Student: Which surface of the DNA base-flipping protein YbcN, from Gammaproteobacteria, does this antibody Fv cover?

Target: FRMVLKPWREKRSLSQNALSHMWYSEISEYLISRGKTFATPAWVKDALKHTYLGYETKDLVDVVTGDITTIQSLRHTSDLDTGEMYVFLCKVEAWAMNIGCHLTIPQSSEFQQLRDKQEA

Starting design: VH: QVQLVQSGAEVKKPGSSVKVSCKASGYTDNQDPFSWVRQAPGQGLEYLGIIISFLGLANYNEKFKGRVTITADKSTSTAYMELSSLRSEDTAVYYCARPGGKGLSGQSPFGVWGQGTMVTVSS VL: DVVMTQSPLSLPVTLGQPASISCRSSQSLLYKNGPSPLYWFQQRPGQSPRRLIYKVSKRDSGVPDRFSGSGSGTDFTLKISRVEAEDVGVYYCMQHLHYPPTFGQGTKLEIK

Predicted starting complex, target first:
């Protein structure tokens, strides 16, 4: 007879963040198997962040003239709330499915819990 | 709302190539893929492949690998499908498509279709 | 490749009567992360295909509730509870679990 104690680690969007890193590794392995040998997990992470987080528009005001210049600024994953991170992961999962990569979604993950609420 | 507008009909000789374009208009982002499907006259639908333009990644139906090349131009939101070594059996309507739809259906494949491009290969 | 087999291939139906289209896959479409990626399309004469049903049973926006999808594993069905004149066309199932995606041969629905 053996008792197993489950570690308790629940930080807000941290579980979505952990899932994303698992997916970067799964996507990397898939792409490498398809001949894309440059596709390390780090490369996948950077490519997907640039692709699916995109840019946000900012207005800069010249303090002397009052002129407004509009620029685009790259979004950071650390700035995403739980709902924004969910949307990002949905885009990544859909993208992977479209090229034949089946990502692992743990049943207990925050992503799956959020998806259950959205798809009820 | 996204629309997909394809280039016009083409008539080609056997052994030549054809390049069909598909331009997305309306709001789009660079993450959305372009898929290509064809339909011979009076026949069903056949998948050719997909491109994710932001990563320069294409994946093909093995049946057409070596004859089909799918590319994209992110600056114009346009995808291209080129089919080489044309044969009479390549005569078909060629469609592009993308994920689309309201709400949760928007991430499912083949939600938005182009109008189709007739390619006729005359012998 | 996964073969999708539709039955019947030709479906003459009297207006107002139900219609049922079967789609069978040569491999299981059970998906570990959710509903099977199994889709239904309608192609009206002279038009591009239009998606009706996504993920087995979910209707796209603007699709009448007389259309319903069901099934699991290898066996899937599209039903039209009461056929209307505008339903004339060819219906295709498609699987998107196994690469490449594959379509059924089509079922031509006609009003008799």
């Amino acid at each position: 007879f053996r008792m197993v104690l489950k570690p308790w680690r629940e930080k807000r969007s941290l579980s979505q963040n952990a899932l994303s890193h698992m997916w970067y590794s799964e996507i990397s392995e898939y792409l490498i198997s398809r001949g894309k040998t440059f596709a390390t997990p780090a490369w996948v992470k950077d490519a997907l962040k640039h692709t699916y987080l995109g840019y946000e528009t900012k207005d800069l005001v010249d303090v002397v003239t009052g002129d407004i210049t509009t620029i685009q600024s790259l979004r950071h994953t650390s700035d995403l709330d739980t709902g924004e991170m969910y949307v990002f992961l949905c885009k990544v999962e859909a993208w992977a499915m479209n090229i034949g990569c089946h990502l692992t979604i743990p049943q207990s993950s925050e992503f799956q819990q959020l998806r259950d609420k959205q798809e009820a | 709302q996204v629309q997909l507008v394809q280039s016009g009909a083409e008539v080609k000789k056997p052994g030549s190539s054809v390049k069909v374009s598909c331009k997305a208009s309306g709001y789009t982002d660079n993450q959305d893929p372009f898929s290509w499907v064809r339909q011979a006259p009076g026949q069903g639908l056949e998948y050719l492949g997909i491109i994710i333009s932001f990563l320069g990644l294409a994946n093909y139906n093995e049946k057409f690998k070596g004859r089909v090349t799918i590319t994209a131009d992110k600056s114009t939101s346009t995808a291209y499908m080129e089919l080489s070594s044309l044969r009479s059996e390549d005569t078909a309507v060629y469609y592009c498509a993308r994920p689309g739809g309201k709400g949760l259906s928007g991430q499912s494949p083949f939600g938005v279709w182009g109008q189709g491009t007739m390619v006729t290969v005359s012998s | 490749d996964v073969v999708m087999t539709q039955s019947p291939l030709s479906l003459p139906v009297t207006l107002g009567q139900p219609a049922s289209i079967s789609c069978r896959s040569s491999q299981s479409l059970l998906y570990k992360n959710g509903p099977s990626p199994l889709y239904w399309f309608q192609q009206r004469p002279g038009q591009s295909p239009r998606r009706l049903i996504y993920k087995v049973s979910k209707r796209d926006s603007g699709v009448p509730d007389r259309f319903s999808g069901s099934g699991s594993g290898t066996d899937f069905t599209l039903k039209i509870s009461r056929v209307e004149a505008e339903d004339v066309g060819v219906y295709y199932c498609m699987q998107h679990l196994h690469y490449p995606p594959t379509f059924g041969q089509g079922t031509k629905l006609e009003i008799k």

Tutor: It covers a helical patch including Trp43, Thr51, Trp95 and Ile99, along with Arg34, Lys36 and the loop around His102. Every structure and outcome here is a computational prediction, not a measurement. Numbering is sequential along each chain. Antibody residues carry a VH or VL label, and unlabelled residues are the target's.

Student: In the first trial, what do VH I52L and VL L97Q do to affinity?

Tutor: They are predicted to leave it about the same. VH Leu52 lies against Trp95 and Ile99 as the isoleucine does. VL Gln97 still touches His102 and keeps the hydrogen bond to it, which uses the antibody's backbone and so need not depend on the side chain. The starting design remains the current lead.

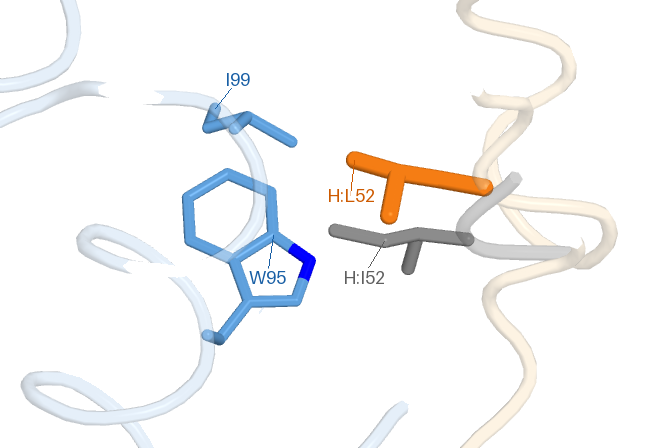
VH I52L beside Trp95 and Ile99, with the old side chain gray, the new one orange and target residues blue. The close-ups each come from a single predicted structure, whose polar contacts are dashed; the text follows the consensus of the predictions, so the two can differ.

Student: Is VH D29G with VL K58T deleterious to binding?

Tutor: No, the pair is predicted to be neutral, and it is not kept. Neither position has a lasting contact with the target, before or after. Elsewhere, VH Gln107 trades Cys90 for Lys91.

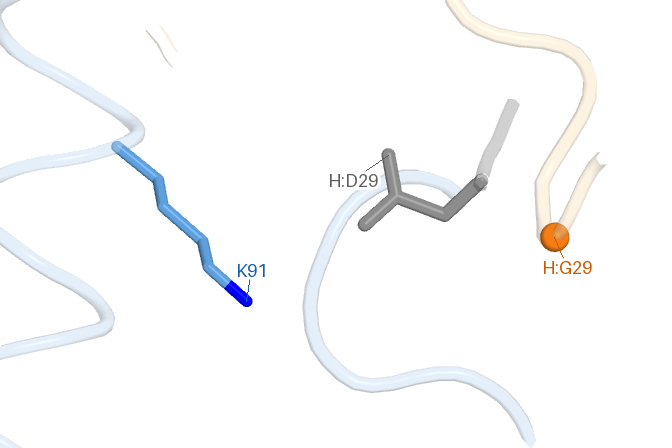
VH D29G, shown with target Lys91.

Student: What happens to binding if we go with VH L104I?

Tutor: It is roughly unchanged in the prediction. Neither isomer settles against the target from this CDR-H3 position. A hydrogen bond appears between VL Lys32 and Thr104, but the current lead stays.

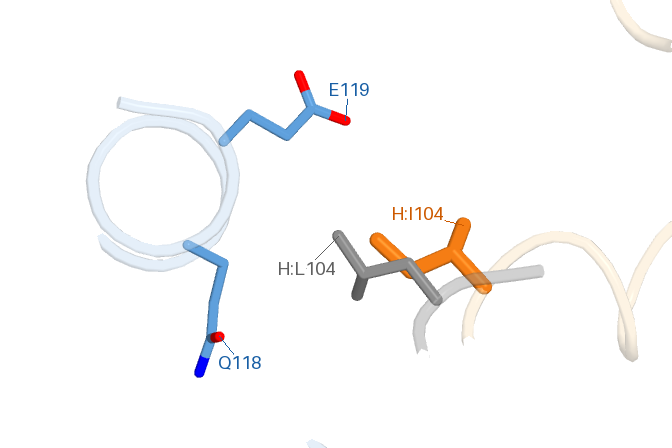
VH L104I, shown with target Gln118 and Glu119.

Student: What does VL H96N do to affinity?

Tutor: It leaves predicted affinity alone. VL His96 rests against Asn98, while the smaller asparagine hydrogen-bonds to it. That seems an even exchange, and histidine stays.

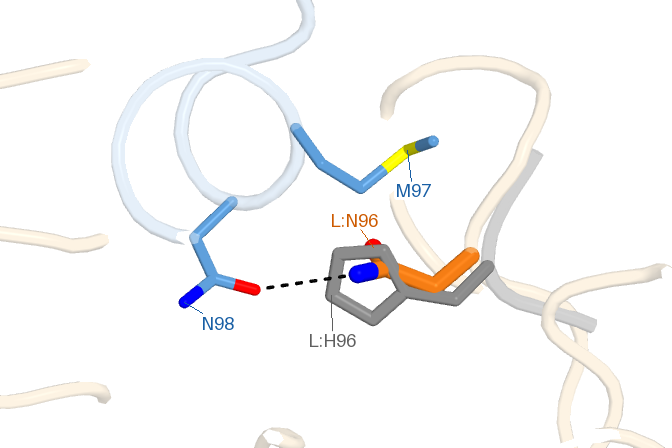
VL H96N near target Met97 and Asn98.

Student: Is VH L57D deleterious?

Tutor: No, it is predicted to be advantageous. VH Leu57, in CDR-H2, touches Leu31 and Lys36. Aspartate gives up Leu31 but stays against Lys36 and forms a salt bridge with it, so a negative charge probably suits this spot better than a hydrocarbon.

Other shifts may contribute: VH Phe54 reaches Trp43, and VL Lys32 hydrogen-bonds to Thr104 and the His102 backbone, though VL Tyr31 leaves Met97. This becomes the current lead.

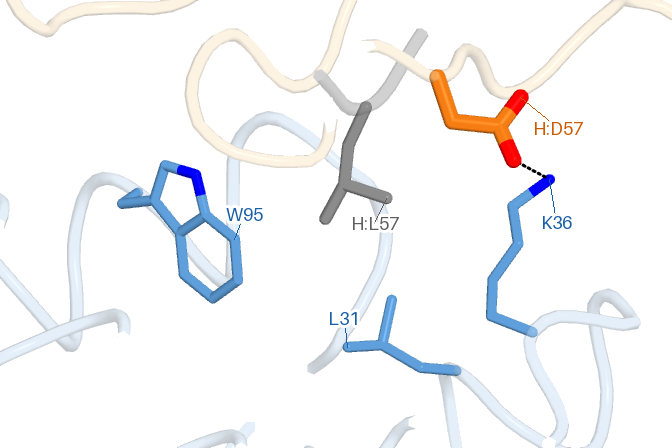
VH L57D with target Leu31, Lys36 and Trp95.

Student: What happens if we go with VH Q107S?

Tutor: Very little happens to modelled binding. Serine loses glutamine's contact with Ala94, and VL Tyr99 leaves Ile99, but the hydrogen bond from this position's backbone to Asn98 survives. The longer side chain apparently adds little, though the current lead retains it.

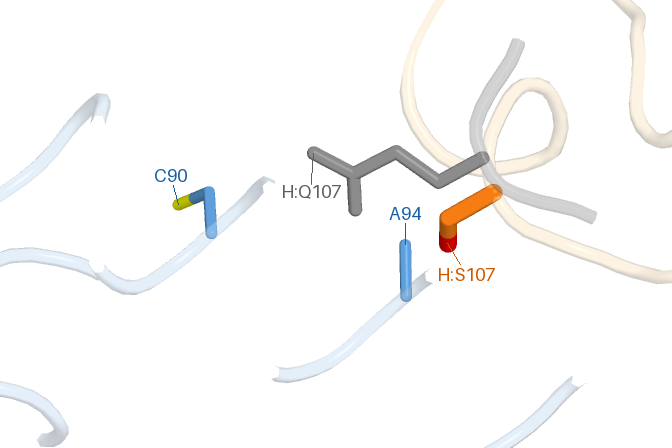
VH Q107S near target Cys90 and Ala94.

Student: What does VH Q31Y do to affinity?

Tutor: Computed affinity stays about level. VH Gln31, in CDR-H1, touches Thr51 and Tyr52, while tyrosine touches only Thr51. The ring finds no new partner and is not adopted.

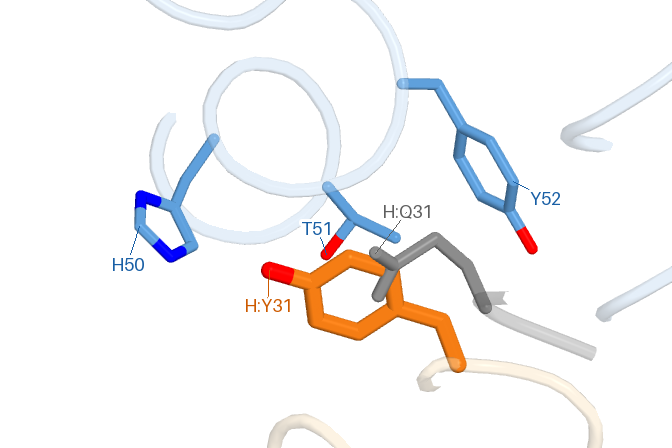
VH Q31Y with target His50, Thr51 and Tyr52.

Student: Is VH S108R deleterious to binding?

Tutor: No, the prediction favors it, and it joins the current lead. VH Ser108 only grazes Met97 and Asn98. Arginine reaches from CDR-H3 to lie against Met97 and form a salt bridge with Glu93, although it also nears the positive Arg115.

Around it, VH Pro33 gains Ile99 and VH Leu104 moves from Glu119 to Val87 and Cys90, while VH Gln107 loses Ala94 and VL Tyr99 loses Ile99. The benefit could come from the charge pair, the repacking or both.

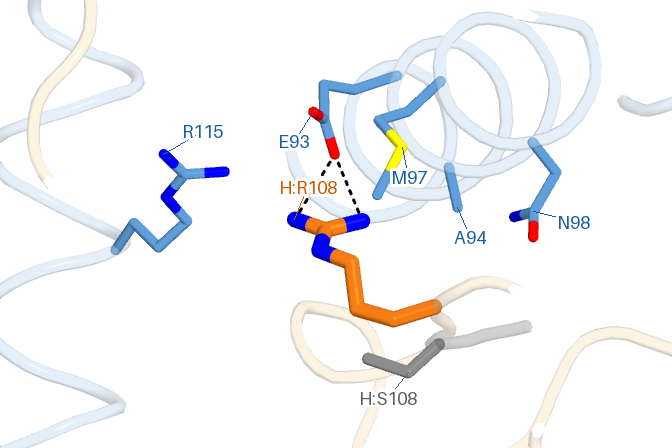
VH S108R among target Glu93, Met97, Asn98 and Arg115.

Student: What happens if we go with VH F54L and VL N33S?

Tutor: Predicted binding improves, and both enter the current lead. VH Phe54 touches Ala47, Leu48, Thr51 and Trp95, whereas leucine keeps just Thr51 and Trp95. In CDR-L1, VL Ser33 preserves asparagine's contacts with Thr104 and Ile105, including the hydrogen bond to the Ile105 backbone. The bond to the Leu103 backbone passes to VL Tyr31.

VH Asn59 also switches its hydrogen bond from Tyr30 to Lys36, and VL Lys32 loses its bond to His102. Smaller side chains may let the loops settle better, but neither mutation can be credited alone.

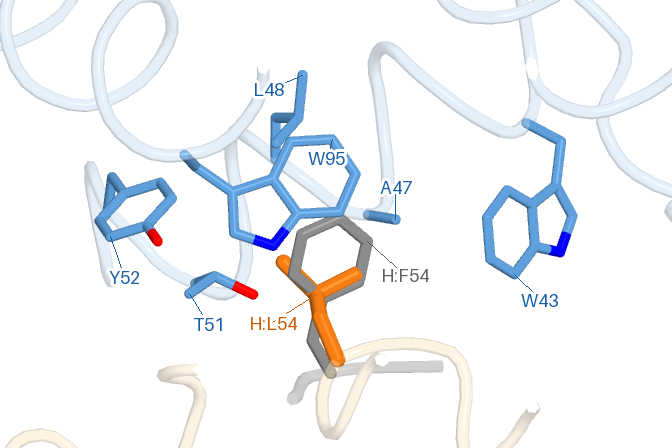
VH F54L with target Ala47, Leu48, Thr51 and Trp95.

Student: What do VH A58E and VH S105F do to affinity?

Tutor: They are predicted to reduce it, so both are dropped. VH Glu58 keeps alanine's backbone hydrogen bond to Lys36. VH Ser105 merely brushes Arg115, while phenylalanine lies against Tyr86, Arg115 and Gln118, and VH Leu55 gains Trp95. These added contacts don't explain the decline, and either mutation could be responsible.

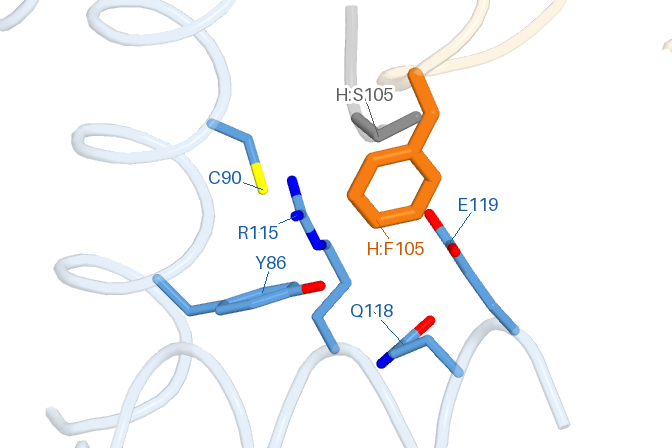
VH S105F with target Tyr86, Arg115 and Gln118.

Student: Is the reversal VH R108S deleterious?

Tutor: No, it is predicted to be neutral. The Glu93 salt bridge goes, serine only skims Met97 and Asn98, and VH Leu104 leaves Val87 and Cys90. However, the like charge near Arg115 goes too, VH Gln107 regains Ala94, and VL Lys55 meets Met97. These may compensate, so arginine's earlier advantage seems to depend on its surroundings. The current lead keeps it.

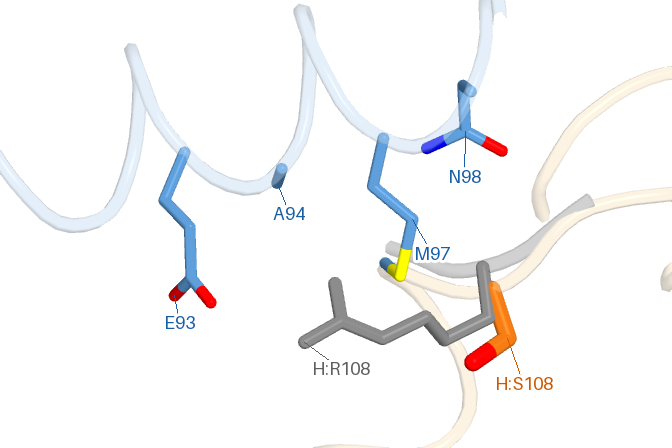
VH R108S near target Glu93, Ala94, Met97 and Asn98.

Student: What happens if we go with VH L104I on this background?

Tutor: Expected binding is again roughly unchanged. This time both isomers rest on Val87 and Cys90, which seem indifferent to where the side chain branches. Leucine stays.

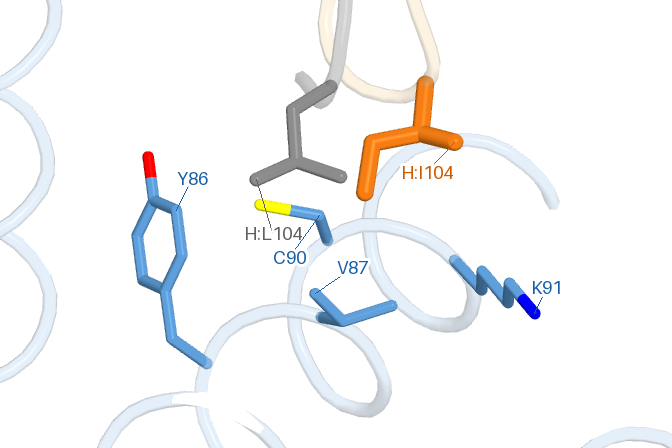
VH L104I beside target Val87 and Cys90.

Student: What does VH S105E do to affinity?

Tutor: It makes no clear difference to predicted affinity. Serine's faint contact with Arg115 gives way to a glutamate near the similarly charged Glu119, with no salt bridge to Arg115. It is not carried forward.

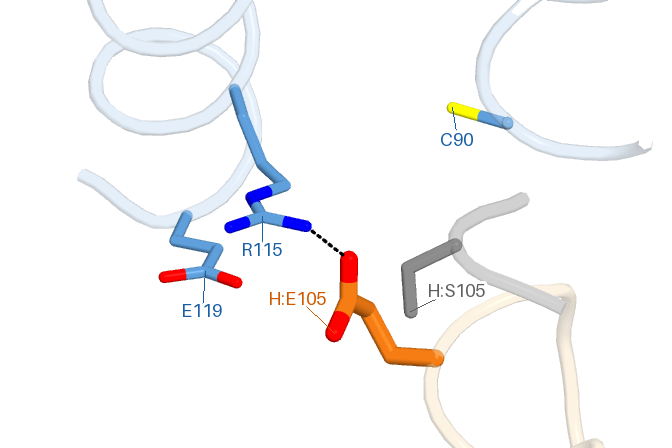
VH S105E with target Arg115 and Glu119.

Student: Is VL Y31W deleterious?

Tutor: No, it is neutral in the model. Both rings lie against His102 and Leu103. Tryptophan lacks tyrosine's hydrogen bond to the Leu103 backbone, suggesting that this bond is dispensable. Tyrosine stays.

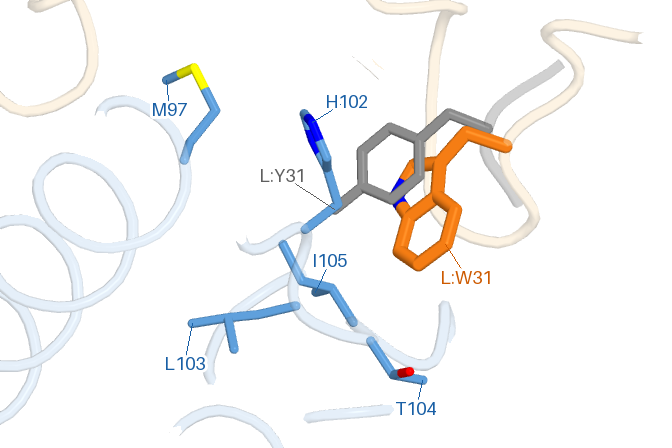
VL Y31W beside target His102 and Leu103.

Student: What happens if we go with VH N59Y?

Tutor: Predicted binding gets much weaker. VH Asn59 sits against Arg34 and hydrogen-bonds to Lys36, while tyrosine touches both without that bond. VH Pro33 and VH Ile50 also lose Ile99, and VH Leu54 loses Thr51. The bulky ring may be levering VH away from the helical patch, and the mutation is discarded.

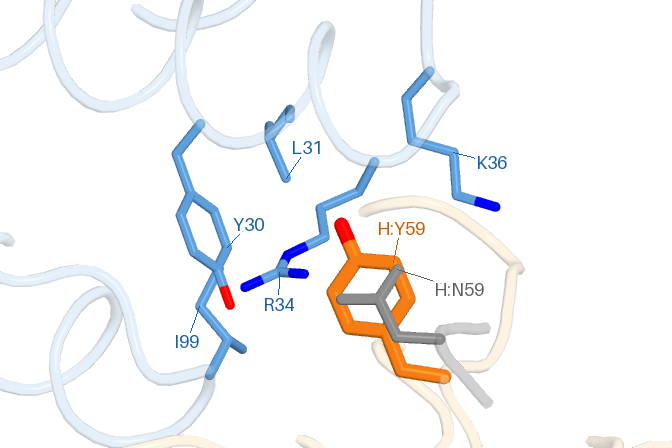
VH N59Y with target Arg34, Lys36 and Ile99.

Student: Which design comes out best overall?

Tutor: The one carrying VH F54L, VH L57D, VH S108R and VL N33S, which is predicted to bind far better than the start.

Final design: VH: QVQLVQSGAEVKKPGSSVKVSCKASGYTDNQDPFSWVRQAPGQGLEYLGIIISLLGDANYNEKFKGRVTITADKSTSTAYMELSSLRSEDTAVYYCARPGGKGLSGQRPFGVWGQGTMVTVSS VL: DVVMTQSPLSLPVTLGQPASISCRSSQSLLYKSGPSPLYWFQQRPGQSPRRLIYKVSKRDSGVPDRFSGSGSGTDFTLKISRVEAEDVGVYYCMQHLHYPPTFGQGTKLEIK

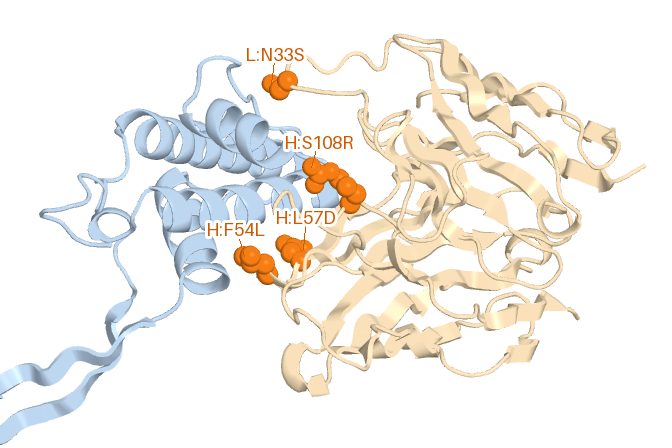
The final complex, with the target pale blue, the binder pale orange and side chains that differ from the start as orange spheres.

Student: So what does this target want from a binder?

Tutor: The predictions favor a nonpolar CDR-H2 center with a polar edge. VH Ile50, VH Ile52, VH Leu54 and VH Leu55 cover Ile99, Trp95, Thr51, Trp43 and Leu31. Beside them, Lys36 suits an acidic partner at VH 57 and a compact hydrogen-bonding one at VH 59.

In CDR-H3, an aliphatic residue at VH 104 meets Val87 and Cys90, and VH Arg108 pairs with Glu93, although serine does about as well in the final background. The loop from His102 to Ile105 accepts either ring tried at VL 31 and a small polar residue at VL 33.

The predictions argue most strongly against tyrosine at VH 59, and also against combining VH A58E with VH S105F. Added contacts alone do not reliably improve predicted binding on this surface.